A helical surface that sets greasy side chains beside charged ones poses a double problem. A binder must cover the greasy part with well-fitting nonpolar groups, and it must also give the charged part partners of opposite sign. An edit that helps one task can spoil the other.

The target here is a DUF493 domain-containing protein from an unclassified Bacteroidota, and the binder is a nanobody. Every structure and every ranking below was computed by a model judging predicted interfaces; nothing was measured.

Target sequence: MESKSLDYNNLLFHLVKDFSWPNEYMFKFIVPFDVSSLNELKALFHSKAKVSHRESKNGKYISLTALQIMENPDEVIEIYLKAEKIKDIIAL

Starting nanobody: QVQLVESGGGLVQAEGSLRLSCLVSGDPSNVLILGWYRQAPGKQREFVARIYILGGIEYADSVRGRFTISKDNSKKTLYLQMGSLQPEDTAVYYCRLISNNIYWGQGTQVTVSS

This is the structural model for those sequences.
Amino acid sequence: MESKSLDYNNLLFHLVKDFSWPNEYMFKFIVPFDVSSLNELKALFHSKAKVSHRESKNGKYISLTALQIMENPDEVIEIYLKAEKIKDIIAL
Amino acid sequence: QVQLVESGGGLVQAEGSLRLSCLVSGDPSNVLILGWYRQAPGKQREFVARIYILGGIEYADSVRGRFTISKDNSKKTLYLQMGSLQPEDTAVYYCRLISNNIYWGQGTQVTVSS
């Protein structure tokens, strides 16, 4: 599993080439199971986003899925960069 | 350390032109997106123009056809050529860089008199 940031050059290439905008983009993240990490992650999304989360079976992690209308690749990249500041986060 | 410094703002008559510059100092790794934003008094900061480093340029509808974004990699400078300026273009203009982080400049004032 990648323990660090995404390959942002490759991601930007695919966001520009393979998507139409605006787009309902699906984000998937894993964070450690604690209220602070979950709240930080939820705060990255608009109140109108469709957000759900699930605890891992052993209770150590939270898996979060967010569906949000994104206007352009810049907005998507910005969310990933902000998410990377959350300790031990994994983007899927 | 990465810093963005805007310049070229000032007072200009309606229908006039200005060219803003943003000098990027330091060594940002993996530059992805460069852009201009603006904020008028009492309003939220709004997007003006951006360049994706892999190609592609986007403009806000309110400036399309009047403003041109460009860059000079050898001078590490982002430009905004502003033409046909109107009083509603009056704002502080900010440079923004996305790389491994999000960086903002401190802004340069543009004032368009009628």
């Amino acid at each position: 599993m990648e323990s660090k940031s995404l390959d942002y050059n490759n991601l930007l290439f695919h966001l520009v080439k393979d998507f139409s905008w605006p787009n309902e983009y699906m984000f998937k993240f894993i964070v450690p199971f604690d209220v602070s990490s979950l709240n930080e992650l939820k705060a990255l999304f608009h109140s109108k986003a469709k957000v759900s989360h699930r605890e891992s079976k052993n209770g150590k992690y939270i898996s979060l899925t967010a569906l949000q209308i994104m206007e352009n690749p810049d907005e998507v990249i910005e969310i990933y960069l902000k998410a990377e500041k959350i300790k031990d986060i994994i983007a899927l | 350390q990465v810093q963005l410094v805007e310049s070229g703002g000032g007072l200009v008559q309606a229908e006039g032109s200005l060219r803003l510059s943003c000098l990027v100092s330091g060594d940002p790794s993996n530059v992805l997106i460069l852009g201009w934003y603006r904020q008028a008094p009492g309003k939220q900061r709004e997007f003006v123009a951006r360049i994706y480093i892999l190609g592609g340029i986007e403009y806000a509808d309110s400036v399309r056809g009047r403003f041109t974004i460009s860059k000079d990699n050898s001078k590490k400078t982002l430009y905004l050529q502003m033409g046909s300026l109107q009083p509603e273009d009056t704002a502080v203009y900010y440079c923004r860089l996305i790389s491994n982080n999000i960086y903002w400049g401190q802004g340069t004032q543009v004032t368009v008199s009628s």

Residues are numbered sequentially along each chain, so the nanobody numbers follow no antibody scheme.

In the starting model, the target's greasy patch was L12 and F13, with Y8 and N9 alongside. The nanobody's L32 (CDR1), Y52 and L54 (both CDR2) covered it. Next to it lay the target's acids, D74 and E78. The nanobody's R50 (CDR2) paired with D74, and R96 (CDR3) with both acids. I33 (CDR1) rested against D74, and I102 (CDR3) against E78. The target's K82 and K85 lay nearby.

## Trial 1: I102→V

This edit shortened a nonpolar CDR3 side chain, and the variant ranked far worse than the starting design, which stayed the best. I102 had rested against the target's E78. With V102 the model could not settle on a reliable placement, so no new contacts can be compared. The lost bulk may have left the edge of the interface underfilled.

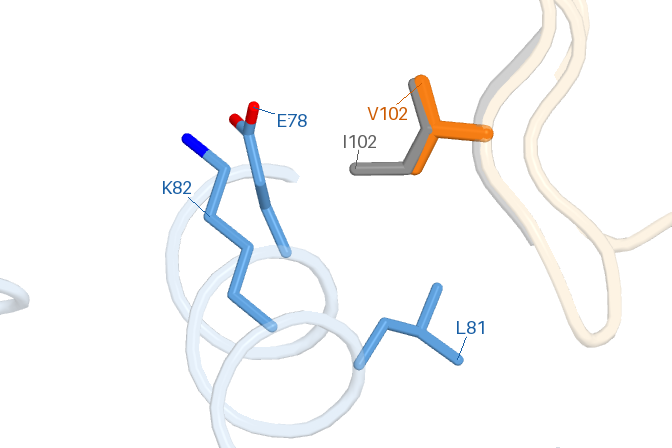
Close-up of I102→V laid onto the earlier design's pose, with the old side chain in gray, the new one in orange and the target's E78, L81 and K82 in blue. In every panel, a dashed line is a polar contact in that particular model; only those that persist from model to model count as bonds in the text.

## Trial 2: G56→K/N101→D

One edit fell in CDR2 and the other in CDR3. Together they were predicted to boost binding, and the pair was carried forward. G56 had made no lasting contact, whereas K56 lay against the target's V16. N101 had only brushed L81 and K85, whereas D101 formed a salt bridge with K85. Y52 also reached V16, while L54 let go of L12. Opposite charges plausibly favored D101, but the two edits were not tested apart.

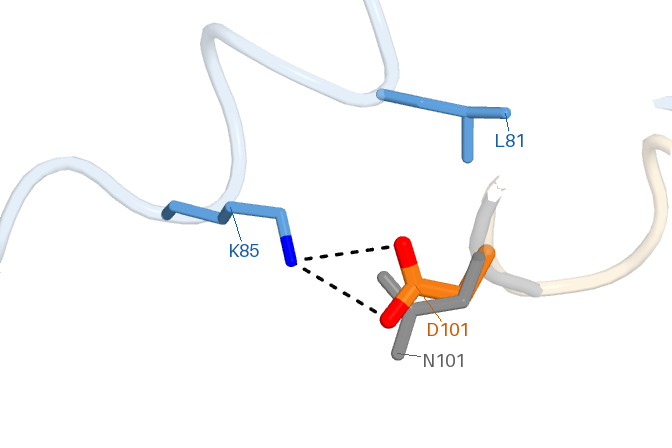
Close-up of N101→D, with the target's L81 and K85.

## Trial 3: I33→Y/E58→D

Here a CDR1 isoleucine became an aromatic residue and a CDR2 acid lost some length. The double variant ranked far worse than the best design so far, which was kept. I33 had sat against the target's D74, and E58 had only grazed N72 and P73. Neither new residue was placed with confidence. The larger, more polar Y33 may have fitted poorly, though the pairing leaves the blame unassigned.

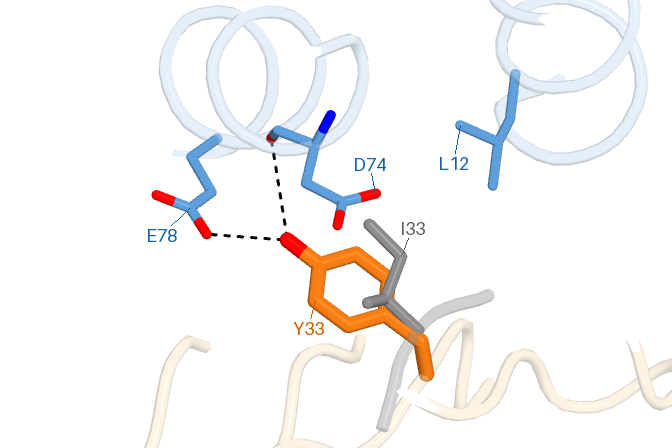
Close-up of I33→Y, with the target's L12, D74 and E78.

## Trial 4: Y52→L

In silico, this CDR2 edit underperformed the best design so far by a wide margin and was dropped. Y52 had covered the target's L12, V16, P73 and D74, and its side chain had hydrogen-bonded to the backbone of D74. No trustworthy pose emerged for L52. Leucine is greasy but has no hydroxyl and no ring, so it could not have replaced that hydrogen bond.

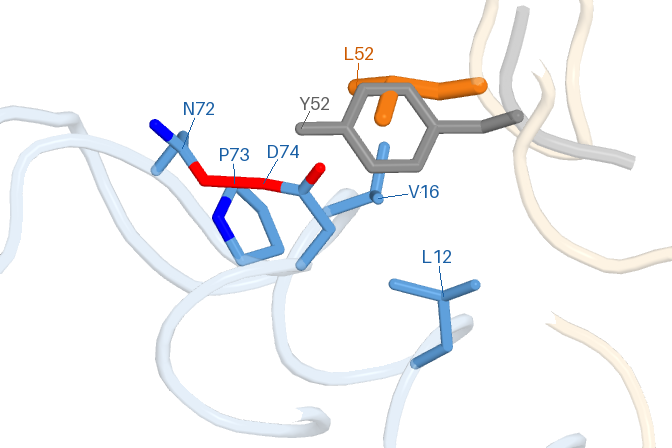
Close-up of Y52→L, with the target's L12, V16, N72, P73 and D74.

## Trial 5: L54→V

This CDR2 edit swapped one nonpolar side chain for a smaller one. It ranked better than the best design so far and took its place. L54 had touched the target's F13; V54 kept that contact and added V16. The more compact side chain probably suited this nonpolar spot better.

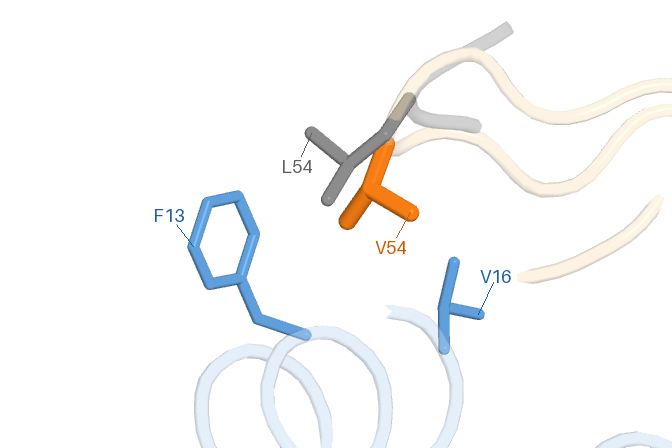
Close-up of L54→V, with the target's F13 and V16.

## Trial 6: L32→I

The edit moved a branch point within a CDR1 side chain without changing its size. It was computed to be unfavorable, and the best design so far remained in place. L32 had covered the target's Y8, N9 and L12. I32 held on to Y8 and N9 but exchanged L12 for I77, and Y52 lost its contact with V16. The altered shape seems to have weakened cover of the greasy patch.

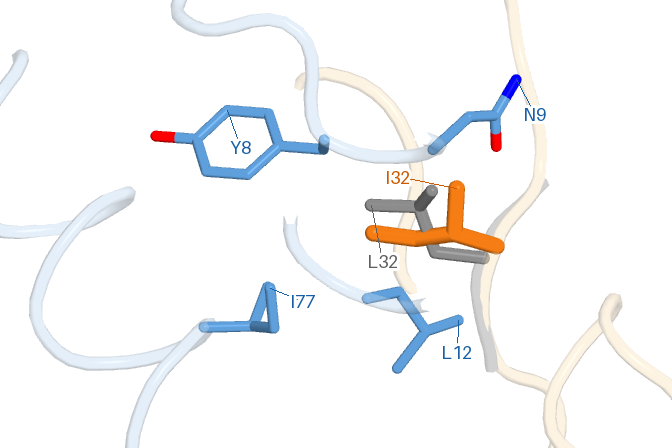
Close-up of L32→I, with the target's Y8, N9, L12 and I77.

## Trial 7: R96→L/I98→A

Both edits lay in CDR3, one removing a charge and the other trimming a nonpolar side chain. The variant ranked far worse and was set aside. R96 had bridged the target's D74 and E78, while I98 had come only marginally close to D74, I77 and L81. Neither replacement gave a dependable pose. Leucine cannot pair with acids, which is a likely part of the problem, but the effect of I98→A was not separated.

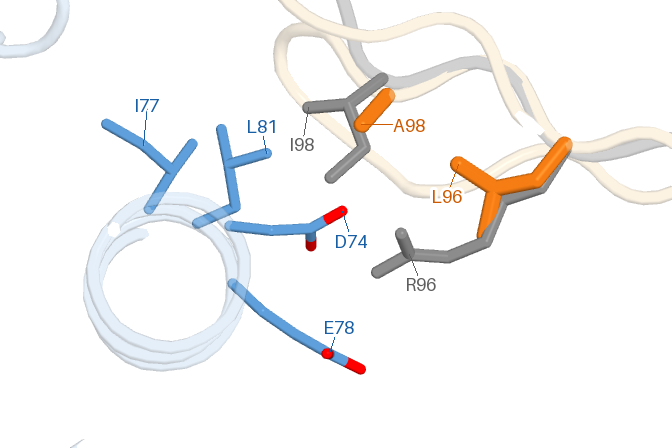
Close-up of R96→L and I98→A laid onto the earlier design's pose, with the target's D74, I77, E78 and L81.

## Trial 8: S99→A/N100→S

These two small CDR3 edits left the predicted ranking about level, so the best design so far was retained. Before and after, both positions made only faint contact with the target's L81. Elsewhere, N30 lost a hydrogen bond to the target's N9, and L32 lost its contact with the same residue. With so little touching the target at 99 and 100, a small effect is unsurprising.

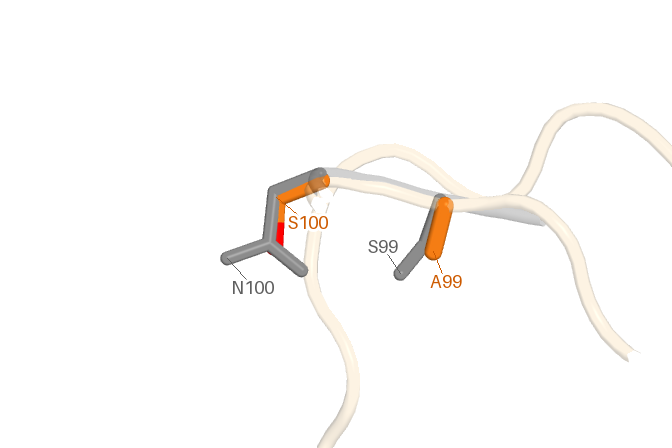
Close-up of S99→A and N100→S, with no target residue near enough to be drawn.

## Trial 9: Y52→R

Arginine at this CDR2 position was predicted to diminish binding severely, and the edit was rejected. R52 did form a salt bridge with the target's D74 and still touched P73, but it gave up Y52's contacts with L12 and V16. V54 also lost V16, and R96 lost its own bridge to D74. The new charge pair apparently did not repay the lost nonpolar cover.

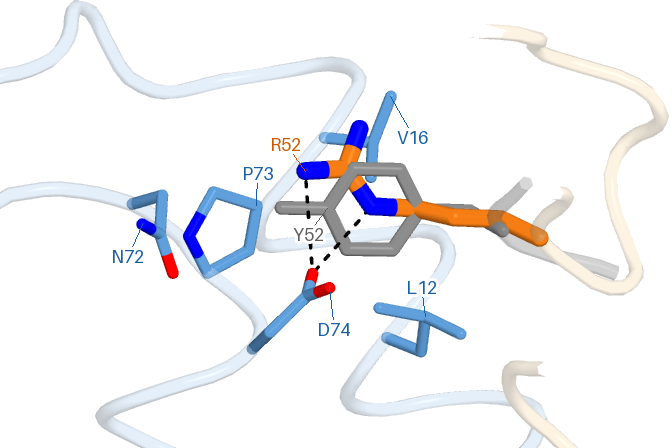
Close-up of Y52→R, with the target's L12, V16, N72, P73 and D74.

## Trial 10: I33→R/Y52→W

A CDR1 isoleucine gained a charge, and the CDR2 tyrosine became a larger aromatic residue. This pair ranked far worse, leaving the best design so far unchanged. I33 had rested on the target's D74, and Y52 had spanned L12, V16, P73 and D74. The model was unsure where either new side chain belonged. Tryptophan keeps aromaticity but differs in size and lacks the hydroxyl; whether it or R33 did the harm remains open.

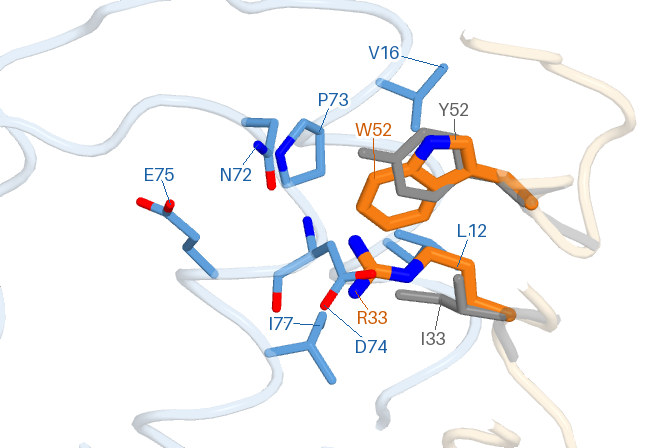
Close-up of I33→R and Y52→W laid onto the earlier design's pose, with the target's L12, V16, N72, P73, D74, E75 and I77.

## Trial 11: Y52→I

The outcome was a computed ranking far below the best design so far, which therefore stood. I52 had no reliable pose, so Y52's contacts with the target's L12, V16, P73 and D74 could not be shown to survive. Like leucine, isoleucine offers nonpolar bulk but neither ring nor hydroxyl, a plausible reason for the drop.

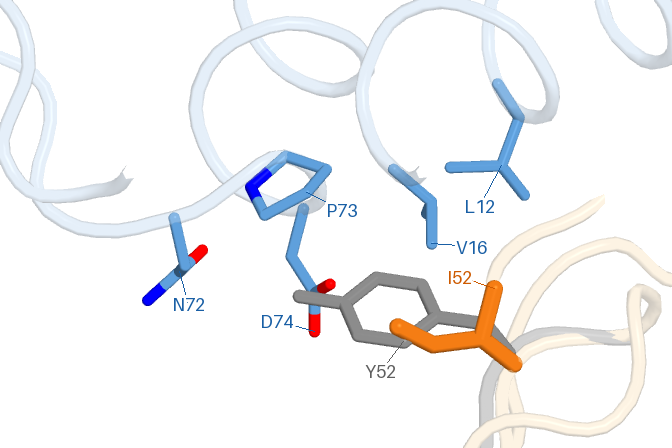
Close-up of Y52→I, with the target's L12, V16, N72, P73 and D74.

## Trial 12: R96→K

This CDR3 edit exchanged one positive side chain for another. It performed about equally in silico and did not displace the best design so far. K96 kept the salt bridges to the target's D74 and E78. I33 also gained L12, and I98 gained E78, without a clear benefit. Preserved charge likely explains the tie.

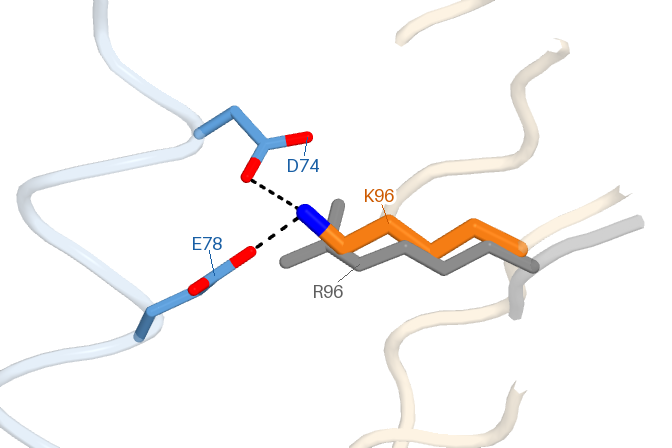
Close-up of R96→K, with the target's D74 and E78.

## Trial 13: E58→S/I102→L

The CDR2 edit removed a charge, and the CDR3 edit reshaped a nonpolar side chain. Together they ranked worse, so neither was kept. S58 lost E58's faint touch on the target's N72 and P73. L102 held E78 and added L81 and K82. I33 gained L12, I98 gained E78, and Y52 gained a hydrogen bond to D74, yet R96 lost its salt bridge with D74. That lost charge pair may have outweighed the gains, but the contacts do not settle it.

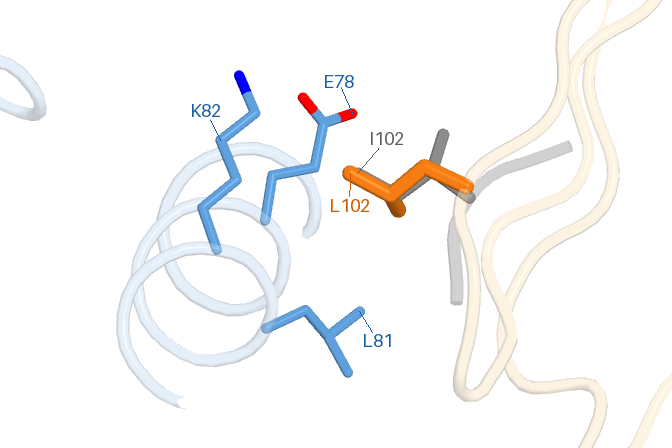
Close-up of I102→L, with the target's E78, L81 and K82.

## Trial 14: Y52→M/R96→Y

These edits replaced the CDR2 tyrosine with a flexible nonpolar residue and the CDR3 arginine with an aromatic one. The combination was computed to be highly unfavorable, and the best design so far held. Neither new side chain was confidently positioned. The variant gave up both Y52's ring and R96's positive charge near the target's D74 and E78; either loss could have mattered.

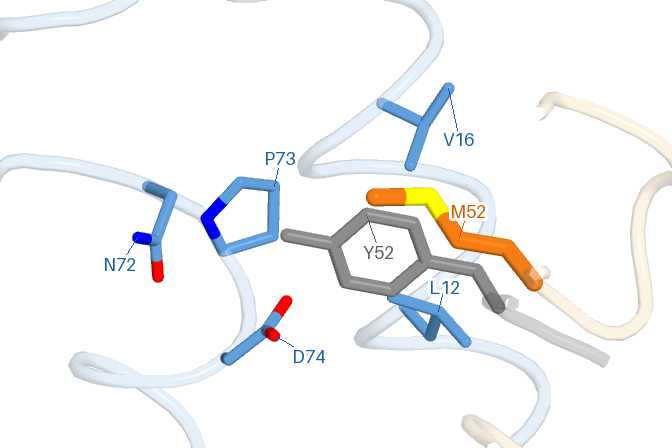
Close-up of Y52→M, with the target's L12, V16, N72, P73 and D74.

## Trial 15: Y52→K

Lysine in this CDR2 position ranked far worse, and the edit was not adopted. No firm placement was found for K52. A positive charge might have been expected to suit the target's D74, but lysine has no aromatic ring to cover L12 and V16, which may be why it fell short.

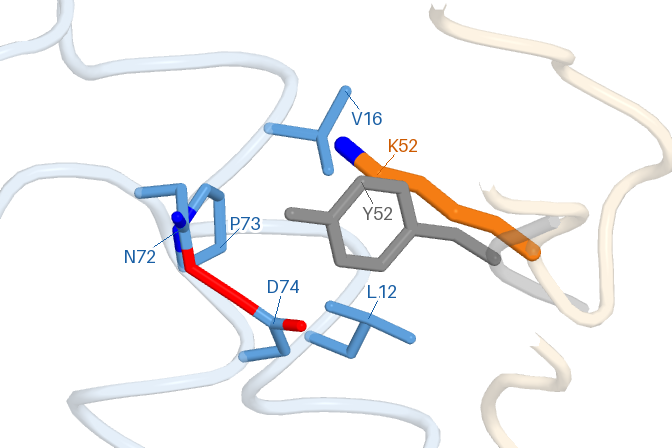
Close-up of Y52→K, with the target's L12, V16, N72, P73 and D74.

## Trial 16: I53→T/R96→H

One edit made a CDR2 side chain more polar, and the other changed the CDR3 arginine to histidine. The pair was predicted to diminish binding greatly and was discarded. Position 53 still only skimmed the target's L12. H96 kept a hydrogen bond to E78 but no salt bridge to either acid. I33 gained L12, I98 gained D74, and Y52 gained a hydrogen bond to D74 while losing its packing there. Histidine's weaker positive character is a reasonable suspect, though I53→T was not tested alone.

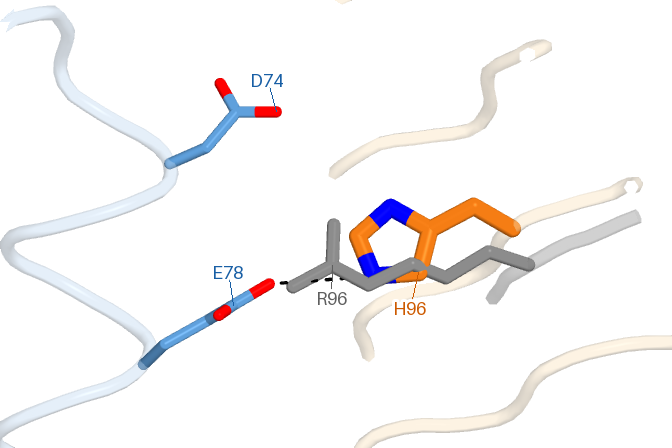
Close-up of R96→H, with the target's D74 and E78.

## Trial 17: S99→A

This CDR3 edit made no clear difference to the predicted ranking, and the best design so far was left as it was. Both S99 and A99 lay at the margin of contact with the target's L81. Removing a small hydroxyl there appears to have cost little.

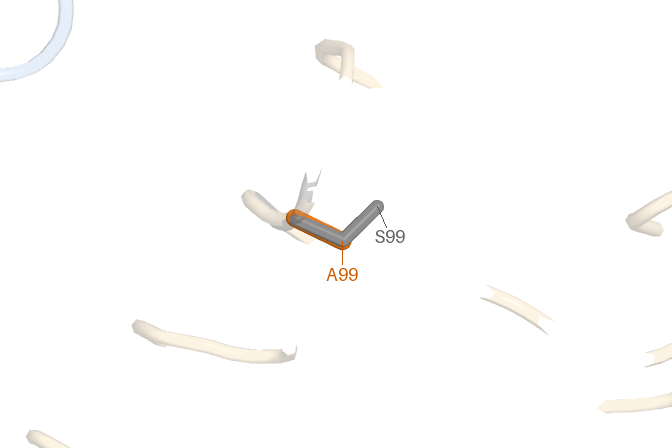
Close-up of S99→A, with no target residue near enough to be drawn.

## The overall best design

The overall best was the design reached in trial 5, which carries G56→K, N101→D and L54→V. It ranked far better than the starting nanobody, and its predicted interface was confident.

Final nanobody: QVQLVESGGGLVQAEGSLRLSCLVSGDPSNVLILGWYRQAPGKQREFVARIYIVGKIEYADSVRGRFTISKDNSKKTLYLQMGSLQPEDTAVYYCRLISNDIYWGQGTQVTVSS

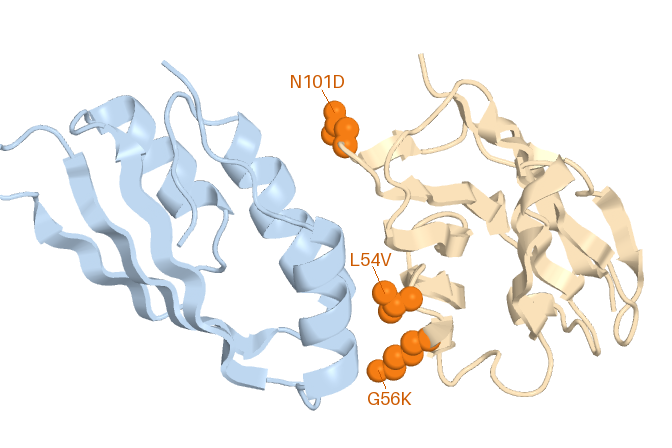
The whole final complex, with the target in pale blue, the nanobody in pale orange and the side chains that differ from the start as orange spheres.

## What this target wants from a binder

The predictions favor tyrosine at position 52, where it covers the target's L12, V16 and P73 and also hydrogen-bonds at D74. Nonpolar and positively charged replacements alike ranked far worse; tryptophan and methionine did too, though only alongside other edits.

Around that tyrosine, they favor L32 over isoleucine and a compact valine at 54, against F13 and V16. Keeping I33 looks prudent, although its replacements were never tested alone.

Position 96 calls for a positive charge facing D74 and E78. Lysine matched arginine, while leucine, tyrosine and histidine appeared only in combinations that ranked far worse. R50 also pairs with D74 but was never varied.

At the other edge, D101 facing K85 and K56 beside V16 are favored as a pair, with their separate shares unknown. I102 is best kept: valine alone ranked far worse, and leucine ranked worse alongside E58→S. Positions 99 and 100 tolerated small changes and offer little leverage.

The main things to avoid are trading the aromatic ring at 52 for a charge, giving up the positive charge at 96, and assuming that more contacts must mean a better predicted ranking.